Client: How does an antibody grip a surface crowded with glutamates, whose charges are costly to take out of water? My target is an HPr family phosphocarrier protein from Eubacteriales.

Target: MYSVEISVNNATGLHARPAAQLVGKAQKFSSKLIIHYNGKQADIKSIISVLAAGIKSGSVVTLEAEGSDEVEAANAIKELIESFTD

Starting antibody Fv: VH: QVKLQQSGAEFVKAGASVKLSCKTSGYTIKQQIIHWVKQSPGQGLEWIGEIIPYNGKTNYNQKFKGKATLTVDKSSSTAYMHLNSLTSEDSAVYYCTSKYSRDESWGQGTTVTVSS VL: DIELTQSPLSLPVSLGDQASISCTSSQSLLDRIGRNSLHWYLQKPGQSPKLLIYTASNRASGVPDRFSGSGSGTDFTLKISRVEAADLGIYFCSQSLNNTVTFGGGTKLEIK

This is the structural model for those sequences.
Amino acid sequence: MYSVEISVNNATGLHARPAAQLVGKAQKFSSKLIIHYNGKQADIKSIISVLAAGIKSGSVVTLEAEGSDEVEAANAIKELIESFTD
Amino acid sequence: QVKLQQSGAEFVKAGASVKLSCKTSGYTIKQQIIHWVKQSPGQGLEWIGEIIPYNGKTNYNQKFKGKATLTVDKSSSTAYMHLNSLTSEDSAVYYCTSKYSRDESWGQGTTVTVSS
Amino acid sequence: DIELTQSPLSLPVSLGDQASISCTSSQSLLDRIGRNSLHWYLQKPGQSPKLLIYTASNRASGVPDRFSGSGSGTDFTLKISRVEAADLGIYFCSQSLNNTVTFGGGTKLEIK
């Protein structure tokens, strides 16, 4: 189990295009990957789950990773989300 | 489980530098988070900082910025801490620790003794 | 910085006694998902510290069930239900909130 905090700083949050990029990246890892936001949980390997969470610009979320690649997965996802500029 | 083997005791003069090593085994270093902790007599435990071997990113206790530099060599599974401009206040036992999966391992400690 | 205050500083016991050690934080240690970022360590004489309890109440691998952690927010307790000679040493609480780490000052568990 490994957790990181991630800042969602892009102007539109994790909407359709960023959400699709996130899900595609997350599916490359074997670890279970869950984002926590405002009491909700989102499985970030599921586009429906990410969109339903409604993660807004300016928020800070917690990513939990559990599995053999948990450190790699968590840090790669953090880098991706924090790289979004739109 | 992860085992951490630290380098031997250091006896150095004030003003010198020292580089401590921490070799990991039993689990891939890319899935570990390496921390360094100082234990001074009578001052207990102080966290120095952490390094993420996967990407080399570091996070330091503000007190140790400029004093300590953390690095890792993934090919040898070895973490390093460089301490510069040593004073008698740097005389302590230094531990490396590894956080991995649901577990945590500590090295045996390296004693640094700084003489004037 | 988050400050951790342990009480007592020294705790003399007889073997078989229950022991209780307190750790108080200057700030709440609840993270964004409601976990307490408070951990307990034991350093036996001549040894490195070892993790006993993580996230306030979870025993680390191989830790006997006579060790239990409790508390939330700012006030935490480590209990040892039946002290054995192997339990003697210095106990530290530690916090890891917001990617920073601090340690309590320690509690020495020793024989009367």

Consultant: Buried carboxylates generally need opposite charges or hydrogen-bond donors, while the uncharged patches between them need a close fit. Here the heavy chain faces mainly a target helix and its preceding loop, and the light chain faces the strands. Numbering is sequential along each chain. All structures and outcomes here are model predictions, and real binding may differ.

Client: What happens with heavy I29F/Q31N?

Consultant: The pair is predicted to be tolerated, with little change, so the baseline stays. In CDR-H1, neither residue at 29 has a steady target contact. Heavy Q31 hydrogen-bonds to the backbone of target E70, V71 and E72. The shorter asparagine keeps the E72 bond, which may be enough.

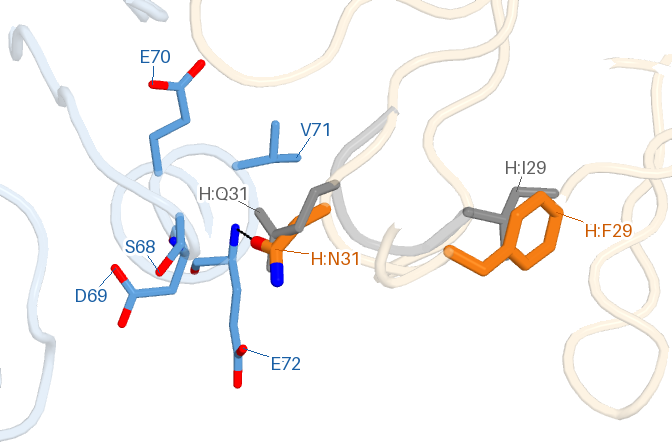
Heavy I29F/Q31N near target S68 to E72, with old side chains gray, new ones orange and target residues blue. These views use one predicted model apiece and draw its polar contacts as dashes; some don't hold up in repeat predictions, and the text doesn't count them.

Client: And heavy Q31L?

Consultant: This swap is predicted to impair binding severely. Leucine rests against target D69 and E72, but its side chain cannot hydrogen-bond. Losing the backbone bonds while putting hydrocarbon beside acids probably explains the drop, despite a new salt bridge from heavy K30 to target E72.

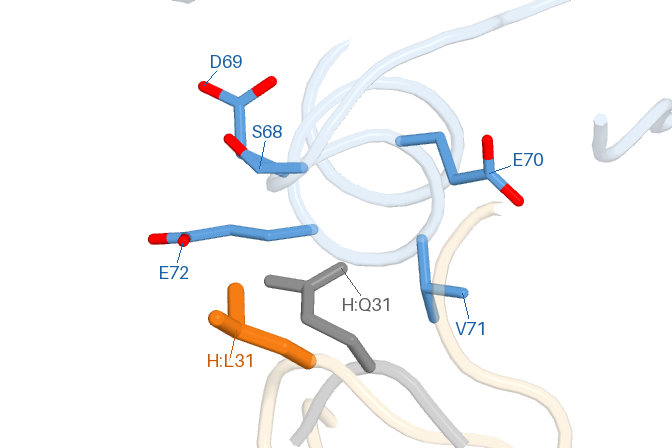
Heavy Q31L beside target S68 to E72.

Client: How does heavy Q31R/R102K fare?

Consultant: It is expected to reduce affinity. Heavy R31 gains a salt bridge to target E72 but gives up glutamine's backbone bonds. In CDR-H3, lysine preserves arginine's bridge to target E66. That suggests position 31 is the trouble, though the swaps are not separated.

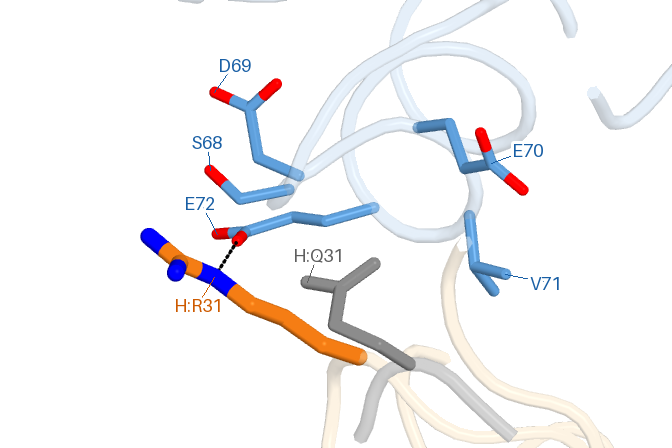
Heavy Q31R beside target S68 to E72.

Client: What about heavy I52T with light R35F?

Consultant: The modelled interface deteriorates sharply, and no reliable binding arrangement emerges. In the baseline, heavy I52 of CDR-H2 lies against target N75, while light R35 of CDR-L1 hydrogen-bonds to target S3 and pairs with E64. Phenylalanine can form neither link, and threonine offers less nonpolar surface than isoleucine. Either could be responsible.

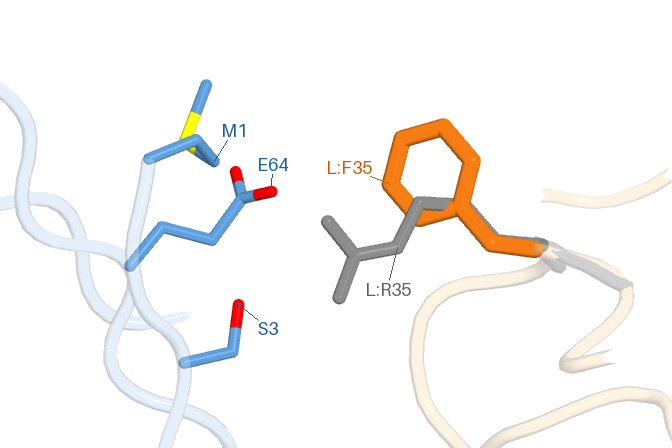
Light R35F, laid onto the baseline pose, near target M1, S3 and E64.

Client: Suppose we take heavy I52R/R102F.

Consultant: That is predicted to be very damaging, and the antibody cannot be placed with confidence. A long, charged arginine may fit poorly where isoleucine meets target N75, and phenylalanine cannot replace the salt bridge to target E66.

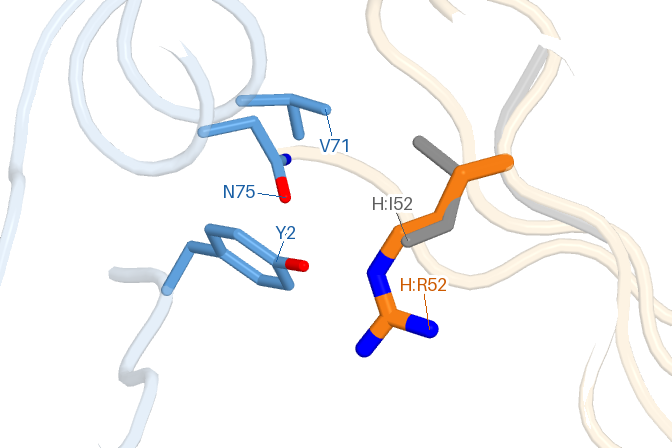
Heavy I52R, laid onto the baseline pose, near target Y2, V71 and N75.

Client: What does heavy K30L/Y54D do?

Consultant: It is predicted to diminish binding. Heavy K30 only grazes target V71, whereas leucine contacts E72. In CDR-H2, heavy Y54 covers target E72 and N75. Aspartate hydrogen-bonds to N75 but brings negative charge close to E72, a likely source of repulsion. Heavy N55 also loses its bond to target E79.

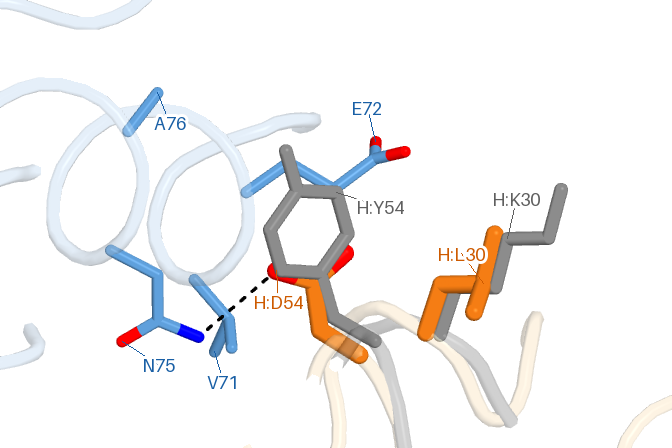
Heavy K30L/Y54D with target V71, E72, N75 and A76.

Client: And heavy Y54H/R102H?

Consultant: Affinity is expected to fall. The smaller ring at 54 keeps target E72 but loses N75. Heavy H102 just brushes target M1 and forms no bridge to E66, as fits a shorter, usually uncharged side chain. Both losses may contribute.

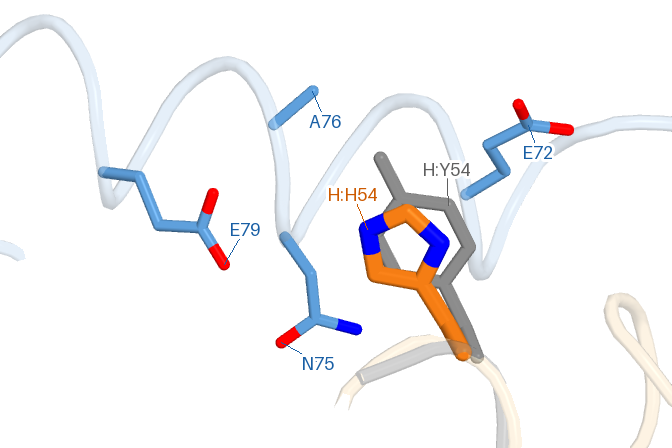
Heavy Y54H with target E72, N75, A76 and E79.

Client: How about heavy K30G with light R35L?

Consultant: These are predicted to impair binding greatly, leaving no trustworthy model of the complex. Heavy K30 has little contact to lose, though glycine could loosen its loop. Leucine cannot supply light R35's links to target S3 and E64. With the phenylalanine variant, this suggests that arginine matters, although both rounds include another swap.

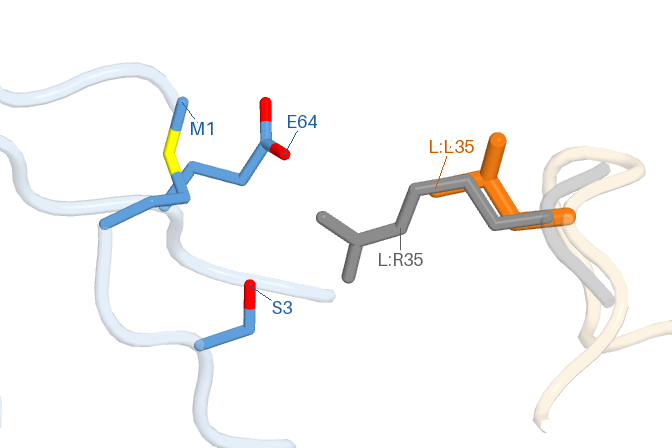
Light R35L, laid onto the baseline pose, near target M1, S3 and E64.

Client: What comes of heavy I33L/Y54H?

Consultant: The modelled interface deteriorates. Heavy I33 in CDR-H1 nestles against target Y2 and V71, and leucine here retains only Y2. Histidine trades tyrosine's contacts with target E72 and N75 for A76 and a hydrogen bond to E79. Both histidine rounds lose ground, making that swap the likelier cause.

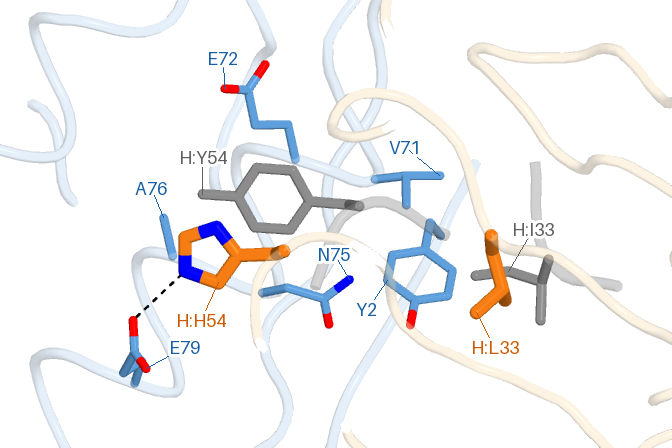
Heavy I33L/Y54H with target Y2, V71, E72, N75, A76 and E79.

Client: And heavy I52A on its own?

Consultant: It is expected to reduce affinity drastically, with no dependable placement on the target. Alanine removes most of the side chain that meets target N75. This isolated swap suggests that isoleucine's bulk supports the interface, or the shape of CDR-H2, more than its modest contact implies.

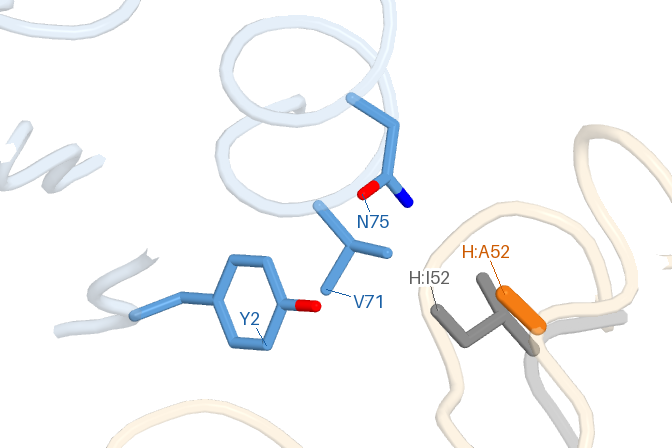
Heavy I52A near target Y2, V71 and N75.

Client: What about heavy S101Y with light N36Y?

Consultant: The pair is predicted to improve binding and becomes the baseline. Heavy S101 in CDR-H3 makes a backbone hydrogen bond to target E70, whereas tyrosine lies across E66 and G67. That broader coverage may outweigh heavy Q31's lost bonds to target E70 and V71. Light 36 has no steady contact either way, but could act indirectly, and light R35 now reaches target M1.

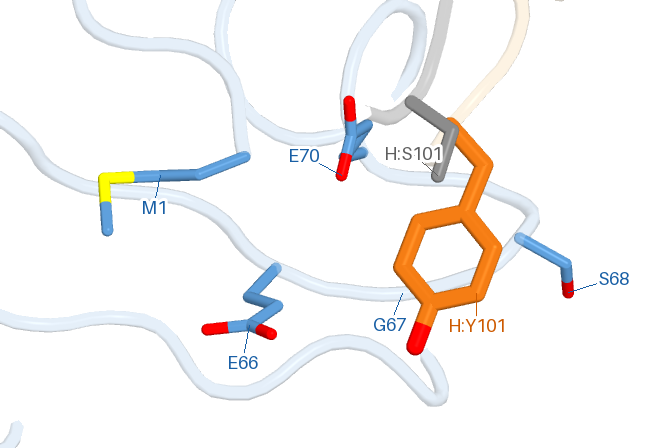
Heavy S101Y with target M1, E66, G67, S68 and E70.

Client: From there, heavy Y101T with light I33D?

Consultant: This is predicted to be highly damaging. Threonine only skims the target loop that tyrosine covers. In CDR-L1, light I33 sits on target H36, T62 and E64, and aspartate replaces that fit with a like charge near E64. Lost coverage and repulsion probably combine.

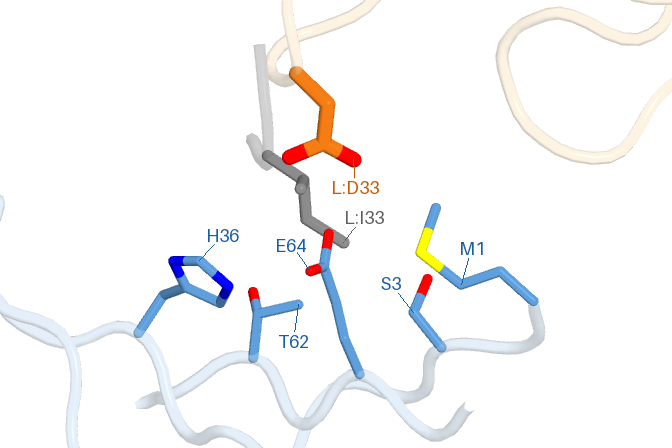
Light I33D with target M1, S3, H36, T62 and E64.

Client: And heavy K30T/I33L?

Consultant: Together they are predicted to boost binding, so both enter the baseline. Where lysine hardly touches the target, heavy T30 fits against E72 and hydrogen-bonds to it. Heavy L33 this time keeps both target Y2 and V71, and heavy Y54 extends to A76. The short hydroxyl donor is a plausible source of the gain, but neither swap is isolated.

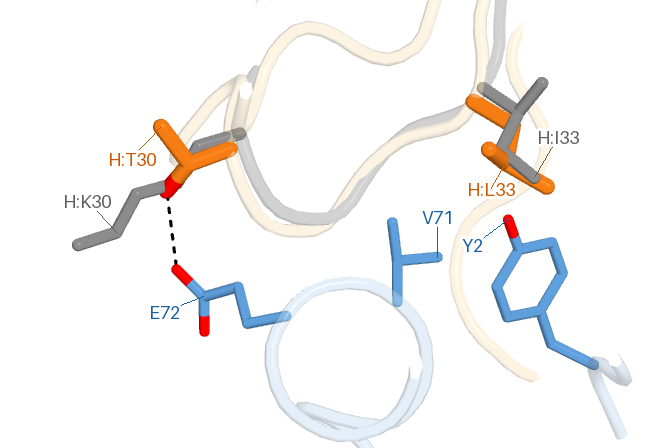
Heavy K30T/I33L with target Y2, V71 and E72.

Client: What happens with heavy I52V/N55K?

Consultant: The modelled interface deteriorates markedly, and the contacts do not explain it. Valine, like isoleucine in this baseline, only grazes target Y2, V71 and N75. In CDR-H2, lysine turns asparagine's faint contact with target E79 into a salt bridge. Still, every replacement at 52 accompanies a large drop, so its exact shape may matter.

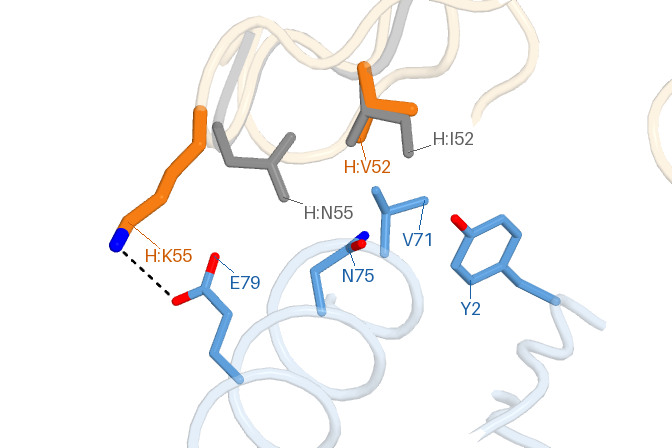
Heavy I52V/N55K with target Y2, V71, N75 and E79.

Client: And heavy Y100R?

Consultant: It is expected to enhance affinity and is carried forward. This CDR-H3 tyrosine just brushes target S68, and arginine brushes S68 and E70. Neighbouring heavy Y101 gains contact with E70, while heavy R102 loses its bridge to E66. Attraction to the acidic surface or a shifted loop may help, though direct contacts explain little.

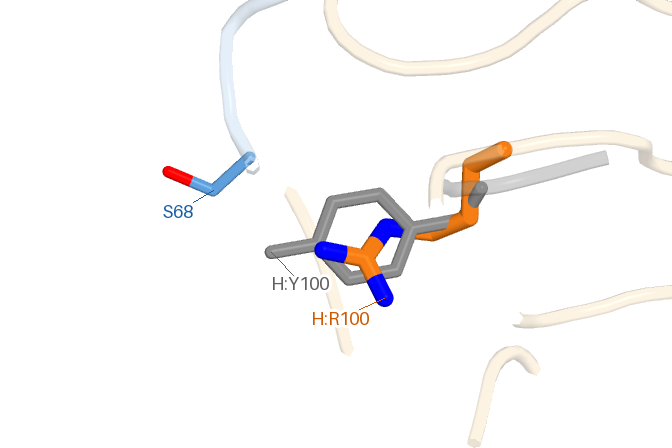
Heavy Y100R near target S68.

Client: Which design comes out best overall?

Consultant: The one with heavy K30T/I33L/Y100R/S101Y and light N36Y. It is predicted to bind far better than the start, with a confidently modelled interface.

Final design: VH: QVKLQQSGAEFVKAGASVKLSCKTSGYTITQQLIHWVKQSPGQGLEWIGEIIPYNGKTNYNQKFKGKATLTVDKSSSTAYMHLNSLTSEDSAVYYCTSKRYRDESWGQGTTVTVSS VL: DIELTQSPLSLPVSLGDQASISCTSSQSLLDRIGRYSLHWYLQKPGQSPKLLIYTASNRASGVPDRFSGSGSGTDFTLKISRVEAADLGIYFCSQSLNNTVTFGGGTKLEIK

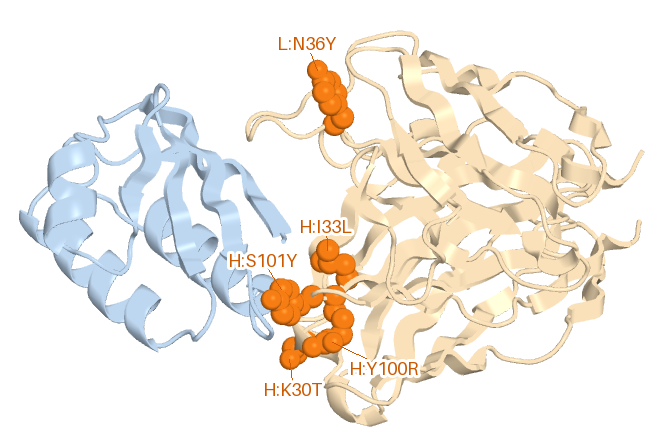
The final complex, with the target pale blue, the binder pale orange and side chains changed from the start as orange spheres.

Client: So what does this target want from a binder?

Consultant: Along the helix, the predictions favor a short donor at heavy 30 for target E72, an aliphatic side chain at heavy 33 for Y2 and V71, isoleucine at heavy 52 beside N75, tyrosine at heavy 54, and asparagine at heavy 55 for E79. An amide suits heavy 31, although its contacts fade in the final model. By the target loop, they favor a broad aromatic at heavy 101 and arginine at heavy 100. On the strands, light R32 and R35 pair with target E5 and E64, flanking nonpolar light I33.

The predictions argue against acids facing target E64 or E72, nonpolar replacements for light R35, leucine at heavy 31 and trimming heavy I52, though much of this rests on paired swaps. Nor do they reward every added salt bridge, so positive charge seems useful only where the fit survives.